User: How does a small helical protein hold on to a surface where exposed valines and prolines lie among charged side chains? The target is a vWA domain-containing protein from Streptomyces.

Target sequence: MGDPSRGVVLPVYVAADESSSMQPYTHDLNMGLAALHAALLGEPMAASKVRMAVVGFADMPVLRLPLTDLRDVEALPELQPMGMTCYGTLFDFLREQIPHDVVSLRAESLRVVRPVVFFMTDGMPTDDWQPAYRRLTDRQALPAAPHIIACGIGGADASVVADIASVPEFGFIARETVDLGSAIGRFFSSLTRSVVASATSIAAGIPELVVERPEGFRLAIDEV

Starting binder, 88 residues: MSDNPDDLDNDDLDWVQLVAQMVIDYLRRARRGELSLDERVERLGTILKGYKKFKDKMDPELKAEIEELAEEYERLKEERDRRRGRRR

The predicted pose of the binder on its target:
């Protein structure tokens, strides 16, 4: 019988919209990432249970940070908004990347729980994304299909955000009264608290994904 | 054990299926010329790590396919090393 104390990790993928409409908010994006990194480092128990990747997406996804232990990273790479808003290329990228990461972690004798994607967008997709979404989320075809938390800001469509969320309670849309820079900050604050809470649940021995609604957001499904 | 959206437990993961899917994806992309030398080495390396971990659960056809890829992996690593040594 093996040692039941093997480390348990949650793979977290931060998928952030890097389309050109986000260019005026480059500073807000990168401050949010820096704050996330600093906050996780301030929670050593949580940091030990998390492996995080950062994927910027526009025309094509860019793996800005490969899945890693943030304690091993001095500074997160910066997002560089440019291009169109394509969801399908992101979803196909994740469909391939997630199995590689999960198998690699398991080969290191880590227990790997179901990955989670935090998806944030400010616009309407410009591509036919639904086939790639189905490939990513079909648990029969992809055993490591992730939970997806979807957050829409700015011009994002509530019905699209609700469809992308893996369940209705994971889809959020910013209230019109929250400016876009503030919405970005609140997304990253919510992501940070959710990851810390989920890591704490893992450390308690009964892993449960804890999702905290961003301040000033509402459920996307309620707007549809 | 149910499909609860708040449940992080992945006891239902089929690791053999994940490795098999990685093989399918690798072959498709490599045949289309979509992978650089470094990417091919990285992808095959991960497949072989999964193989080492789970091979006792794999059928003979999948094992044979991965064993052929192991030979390719070694050739590609040697080619990568030659390219890096040549630049030094």
């Amino acid at each position: 019988m093996g040692d039941p104390s093997r480390g348990v990790v949650l793979p977290v993928y931060v998928a952030a919209d890097e389309s050109s409409s986000m260019q005026p908010y480059t500073h807000d994006l990168n401050m949010g990432l820096a704050a996330l990194h600093a906050a996780l480092l301030g929670e050593p128990m949580a940091a030990s249970k998390v492996r995080m990747a950062v994927v910027g997406f526009a025309d094509m996804p860019v793996l800005r940070l490969p899945l890693t232990d943030l304690r091993d990273v001095e500074a997160l790479p910066e997002l560089q908004p440019m291009g169109m808003t394509c969801y399908g290329t992101l979803f196909d990228f994740l469909r391939e990347q997630i199995p590689h990461d999960v198998v690699s972690l398991r080969a290191e004798s880590l227990r790997v729980v179901r990955p989670v994607v935090f998806f944030m967008t400010d616009g309407m997709p410009t591509d036919d994304w639904q086939p790639a979404y189905r490939r990513l989320t079909d648990r029969q075809a992809l055993p490591a299909a992730p939970h997806i938390i979807a957050c829409g800001i700015g011009g994002a469509d509530a019905s699209v955000v609700a469809d992308i969320a893996s369940v209705p309670e994971f889809g959020f849309i910013a209230r019109e009264t929250v400016d876009l820079g503030s919405a970005i900050g609140r997304f990253f604050s919510s992501l940070t608290r959710s990851v810390v809470a989920s890591a704490t649940s893992i450390a308690a021995g009964i892993p449960e994904l804890v999702v905290e609604r961003p301040e000033g957001f509402r459920l996307a499904i309620d707007e549809v | 054990m149910s499909d609860n959206p708040d449940d992080l437990d992945n006891d239902d993961l089929d690791w053999v299926q994940l490795v098999a899917q990685m093989v399918i994806d690798y072959l498709r992309r490599a045949r289309r010329g979509e992978l650089s030398l470094d990417e091919r080495v990285e992808r095959l390396g991960t497949i072989l790590k999964g193989y080492k971990k789970f091979k006792d659960k794999m059928d003979p056809e999948l094992k044979a396919e991965i064993e052929e890829l192991a030979e390719e992996y070694e050739r590609l690593k040697e080619e990568r090393d030659r390219r890096r040594g040549r630049r030094r």

Reply: It has to cover the nonpolar patch while accommodating the charges around it. Here the binder's first helix lies across the target's Pro99, Val103 and Pro143, and its second passes His100 and Arg106. All structures and binding outcomes here are computed predictions, not measurements.

User: Take aspartate 12 to glycine, aspartate 14 to leucine and leucine 18 to phenylalanine together. Does this design retain less affinity than the start?

Reply: Yes, it is predicted to retain far less. Position 12 makes no steady contact either way, and Leu14 settles against the target's Pro143. Phe18 keeps leucine's partners and adds Val102 and Val103, but the binder's Leu13 and Val19 lose their packing and Gln17 loses a hydrogen bond. The ring may crowd its neighbours, though no mutation is isolated.

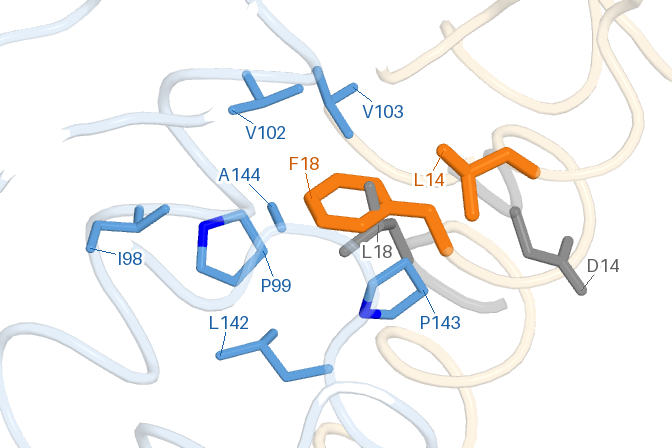
Leucine 18 to phenylalanine and aspartate 14 to leucine near Pro99, Val103 and Pro143, with old side chains gray, new ones orange and target residues blue. Each close-up shows one of several predicted models, with close polar atoms joined by dashes; a bond that most other predictions lack is treated as absent in the text.

User: Rate lysine 49 to phenylalanine: helps, hurts or neutral?

Reply: It hurts, in the prediction. Lysine only grazes the target's Ser104 and Ala107, whereas the ring rests on Arg106 and Ala107. However, the binder's Leu13 and Val19 lose their contacts, suggesting that bulk on the second helix unsettles the first.

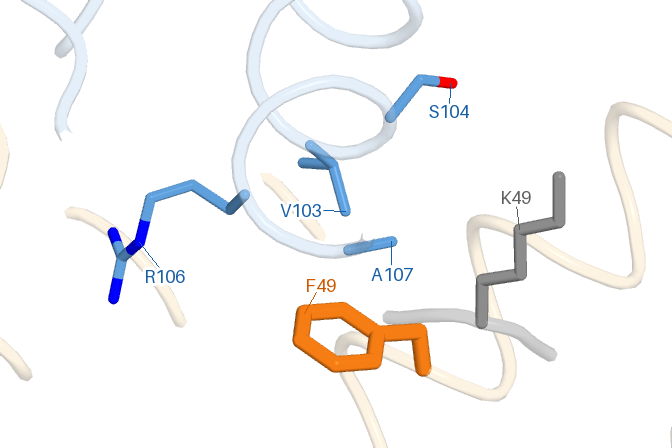
Lysine 49 to phenylalanine beside Ser104, Arg106 and Ala107.

User: What happens to binding with aspartate 7 to serine?

Reply: Predicted binding improves, making this the best design so far. Aspartate has no steady partner, while serine's backbone hydrogen-bonds to the target's His147. Nearby, the binder's Asn4, Leu8 and Asp11 gain contacts with Glu208, Leu10 and Arg111. Removing a charge may help this acidic loop settle.

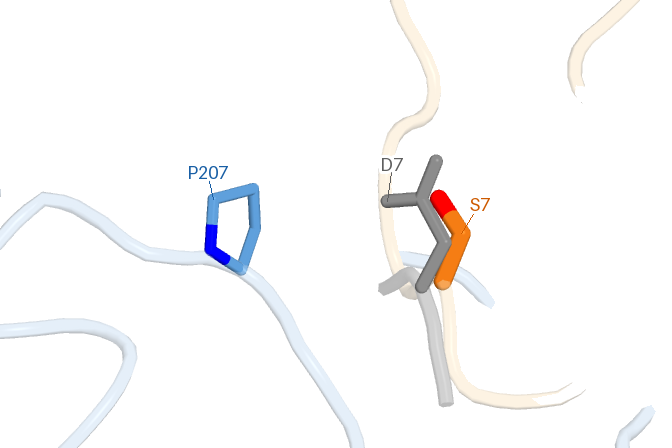
Aspartate 7 to serine near Pro207.

User: With Ser7 kept, does arginine 43 to asparagine raise binding?

Reply: It doesn't; it lowers predicted binding. Both residues lie against the target's His100, but the shorter asparagine hydrogen-bonds to that histidine instead of Gln97. The binder's Asp11 also loses its salt bridge. Arginine's reach or charge may matter here.

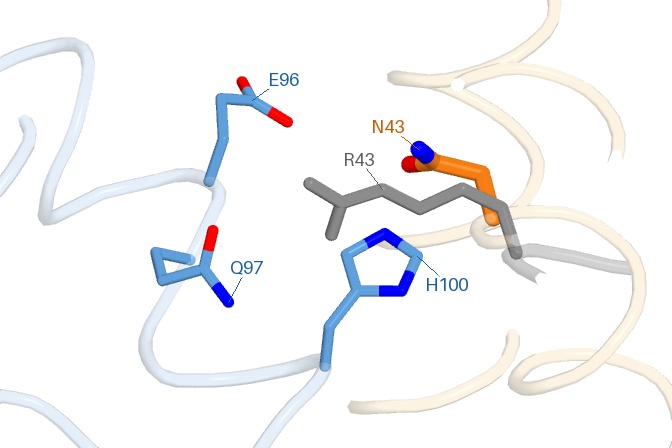
Arginine 43 to asparagine beside Glu96, Gln97 and His100.

User: Does methionine 1 to phenylalanine leave less affinity than the best design so far?

Reply: Yes, less is predicted. Methionine brushes the target's Arg114, and phenylalanine finds no lasting partner. The binder's Asn4 and Leu8 lose contacts, so the cost may come indirectly, through the loop.

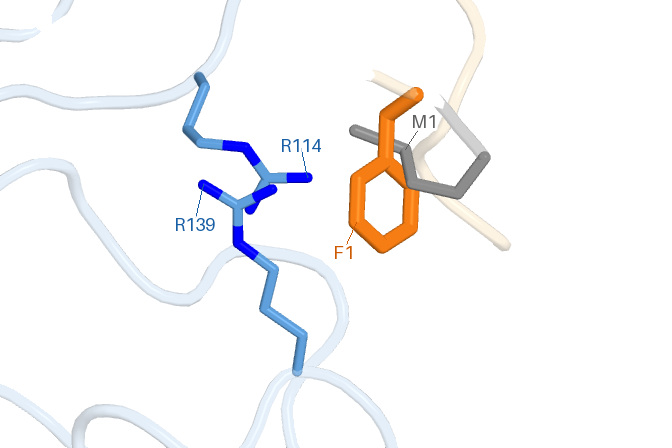
Methionine 1 to phenylalanine near Arg114 and Arg139.

User: How would you rate methionine 22 to leucine?

Reply: It helps predicted binding and becomes the best design so far. Both side chains cover the target's Pro99, His100 and Val103, so the contacts here don't explain the gain. Leucine is less flexible and may fill the space at a lower entropic cost. The binder's Arg43 also shifts to a salt bridge with Glu96.

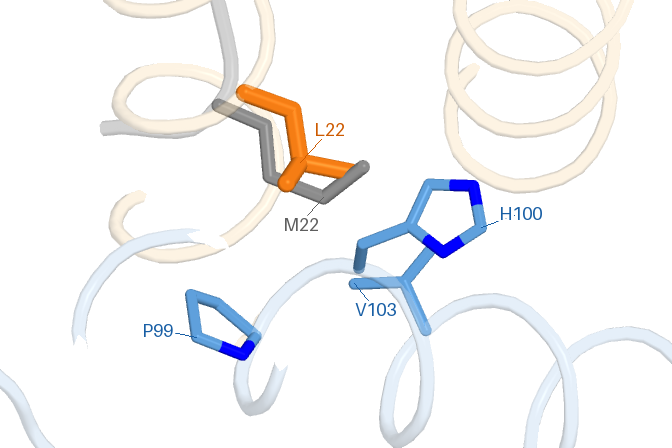
Methionine 22 to leucine against Pro99, His100 and Val103.

User: What happens when that design also carries phenylalanine 54 to aspartate?

Reply: Binding probably improves in the model, and Asp54 is carried forward. Phenylalanine leans on the target's Arg106, whereas aspartate forms a salt bridge with it. The binder's Lys53 also stops crowding that arginine with a like charge. This edge seems to prefer an opposite charge to a ring.

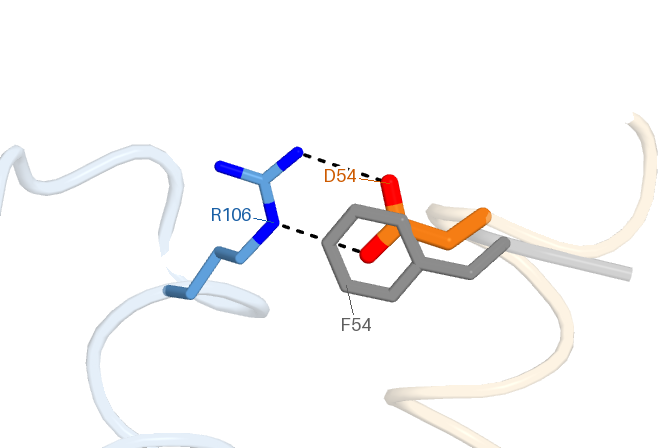
Phenylalanine 54 to aspartate beside Arg106.

User: Say whether leucine 13 to lysine raises binding.

Reply: It doesn't; predicted binding is about flat, so leucine stays. Lysine gives up leucine's packing on the target's Pro143 and Ala144. Meanwhile the binder's Asp14 moves onto Pro143 and Asp12 pairs with Arg106, which may compensate.

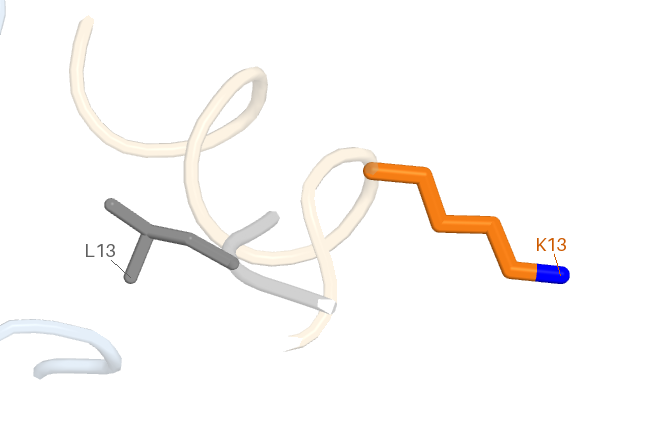
Leucine 13 to lysine, with the old binder laid onto the new pose and no target residue close enough to draw.

User: Combine proline 5 to methionine, leucine 13 to glycine and aspartate 14 to alanine. Is less affinity retained?

Reply: No, it is predicted to hold more, and all three join the best design so far. Proline offers a backbone hydrogen bond to the target's His147, while methionine nestles among Leu10, Val113, Ile202 and residues 207 to 209. Gly13 loses leucine's contacts, and Ala14 sits on Pro143, which aspartate only skims.

The pose shifts, with the binder's Asp6 now gripping Arg114 through backbone and side chain, and Ser7 releasing His147. Burying methionine is a plausible cause of the gain, but the mutations aren't separated.

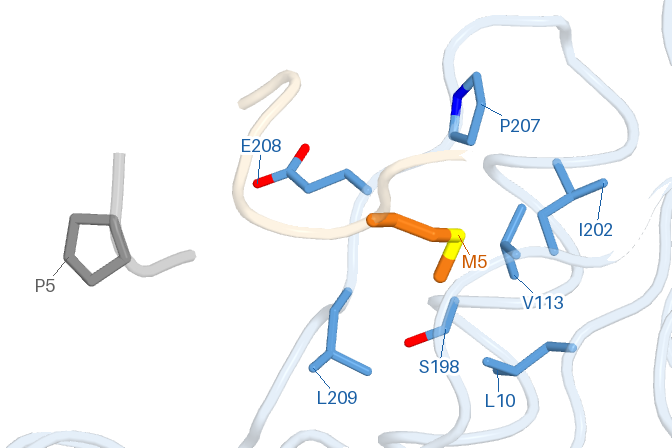
Proline 5 to methionine among Leu10, Val113, Ile202 and Leu209, with the old binder laid onto the new pose.

User: Does glutamine 21 to glutamate help, hurt or do neither?

Reply: It hurts predicted binding badly. Glutamine lies along the target's Arg95, and glutamate forms a salt bridge with it. But the binder's Asp25 loses its own bridge to Arg95, and Arg28 loses one to Glu96. The added acid appears to compete with an existing network.

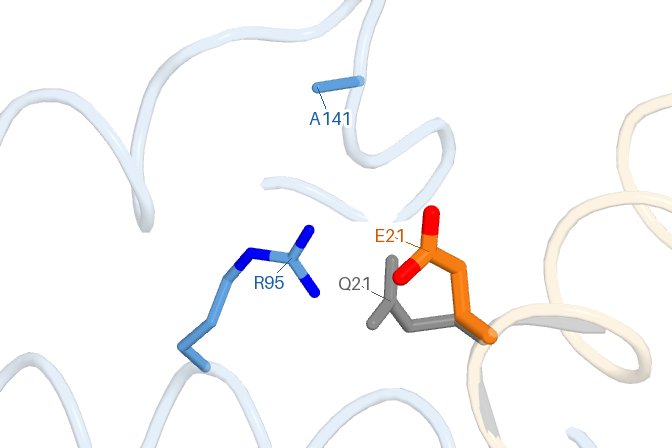
Glutamine 21 to glutamate beside Arg95 and Ala141.

User: And what happens with glutamine 21 to asparagine?

Reply: Predicted binding stays about level, and glutamine remains. Asparagine trades the contact with the target's Arg95 for a hydrogen bond to the Ala141 backbone. A neutral amide apparently serves at either length, leaving the salt bridges intact.

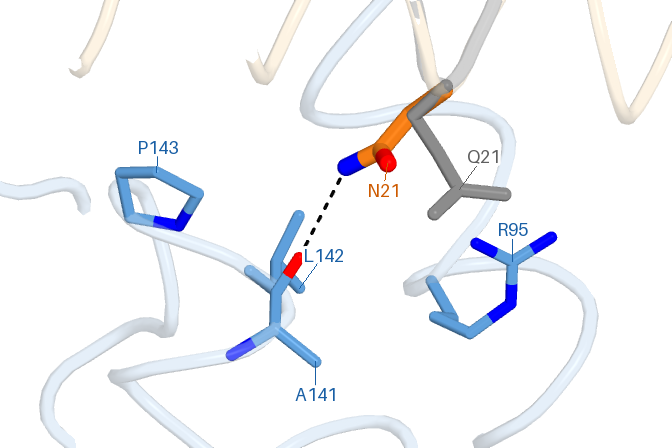
Glutamine 21 to asparagine near Arg95, Ala141 and Pro143.

User: Does glutamine 17 to tyrosine raise binding?

Reply: It doesn't; computed binding is essentially flat, and the mutation isn't kept. Glutamine hydrogen-bonds to the target's backbone at Gln140 and Ala141 and touches Pro143. Tyrosine loses those bonds but lies over Ala141 and Pro143, seemingly an even exchange.

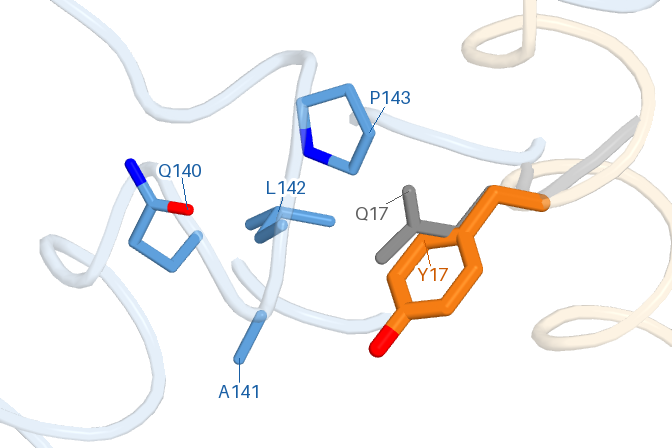
Glutamine 17 to tyrosine beside Gln140, Ala141 and Pro143.

User: Does the design with asparagine 4 to serine retain less affinity?

Reply: No, it is predicted to retain about the same, so Asn4 stays. Its backbone hydrogen bond to the target's His147 gives way to glancing contacts with Pro207 and Glu208, suggesting that the bond contributes little.

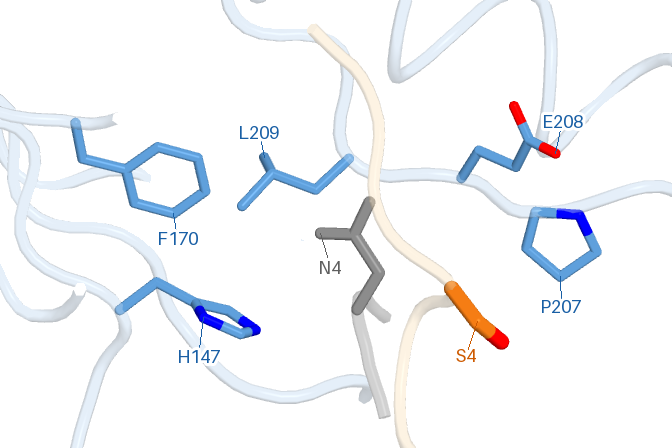
Asparagine 4 to serine near His147, Pro207 and Glu208.

User: Rate methionine 1 to histidine.

Reply: Neutral, by prediction, and methionine stays. In this pose neither residue holds steadily to the target, which may be why the swap matters little.

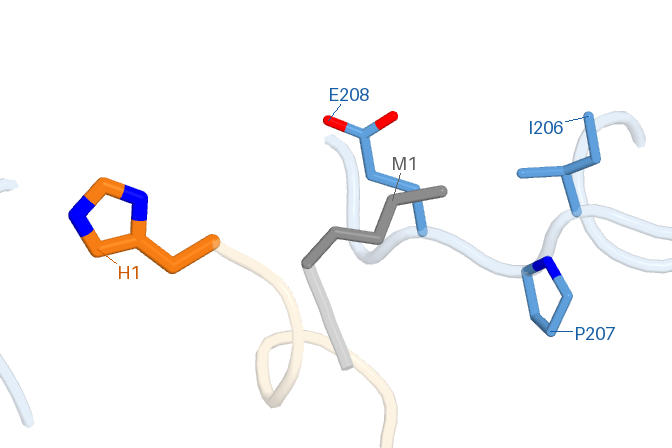
Methionine 1 to histidine near Ile206, Pro207 and Glu208.

User: What happens to binding with leucine 18 to arginine?

Reply: Predicted binding deteriorates sharply. Leucine fits among the target's Pro99, Pro143 and Ala144, while arginine keeps only Pro143. The binder's Trp15, Gln17 and Gln21 each lose a contact too. A long, charged side chain probably cannot settle into this nonpolar hollow.

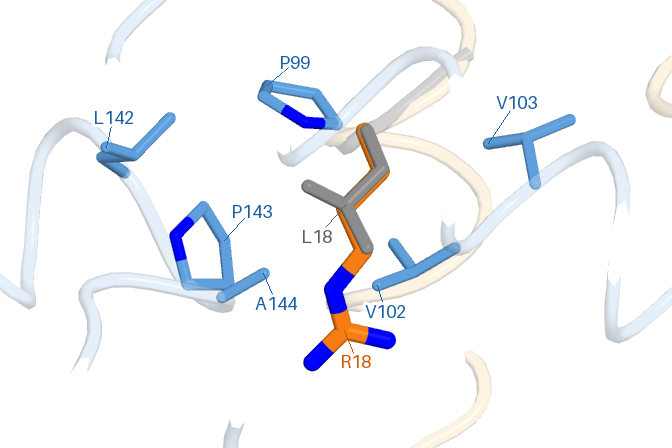
Leucine 18 to arginine near Pro99, Pro143 and Ala144.

User: Do glutamine 21 to leucine, leucine 22 to phenylalanine and glycine 50 to valine together raise binding?

Reply: They don't; they lower predicted binding. Leu21 only grazes the target's Arg95 and residues 141 to 143, and Phe22 keeps His100 and Val103 but loses Pro99. Val50 presses on Val103, Arg106 and Ala107, where glycine hardly reaches the surface. The binder's Val19 loses its packing and Asp25 its salt bridge. Added bulk may prop the helices away, though no single mutation can be blamed.

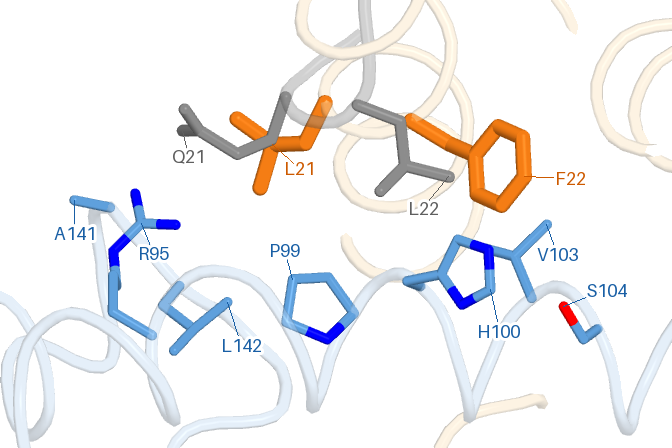
Leucine 22 to phenylalanine and glutamine 21 to leucine near Arg95, Pro99, His100 and Val103.

User: Which design comes out best overall?

Reply: The one with Met5, Ser7, Gly13, Ala14, Leu22 and Asp54. It is predicted to bind far better than the start, and its modelled interface is confident.

Its sequence: MSDNMDSLDNDDGAWVQLVAQLVIDYLRRARRGELSLDERVERLGTILKGYKKDKDKMDPELKAEIEELAEEYERLKEERDRRRGRRR

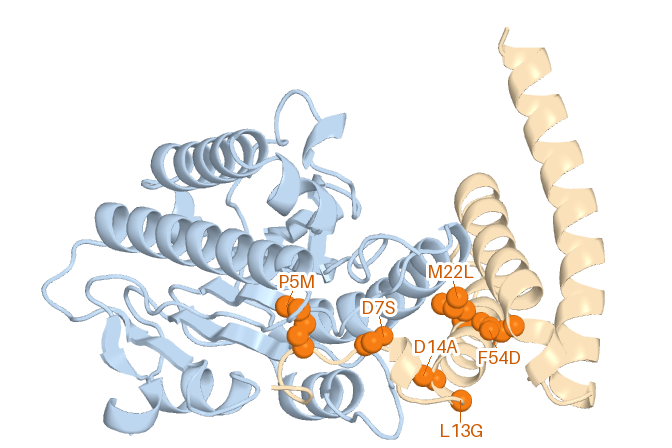
The final complex, with the target pale blue, the binder pale orange and side chains that differ from the start as orange spheres.

User: So what does this target want from a binder?

Reply: The predictions favor a nonpolar core of the binder's Trp15, Leu18, Val19 and Leu22 over the target's Pro99, Val102, Val103 and Pro143, with leucine the best residue tried at 18 and 22. In the binder's opening loop, Met5 fills a second nonpolar patch and Asp6 holds Arg114, although their separate contributions are untested.

At the rim, they favor an acid at binder position 54 facing Arg106, a neutral amide at 21, and keeping Asp25, Arg28, Arg29 and Arg43 opposite the target's Arg95 and Glu96. Binder positions 4, 13 and 17 tolerate the substitutions tried.

They disfavor arginine at 18, a competing acid at 21, asparagine at 43 and phenylalanine at 1 or 49. Designs with phenylalanine at 18 or 22 also fare worse, though alongside other mutations. A new contact seems to pay only when it leaves the surrounding packing and charge pairs in place.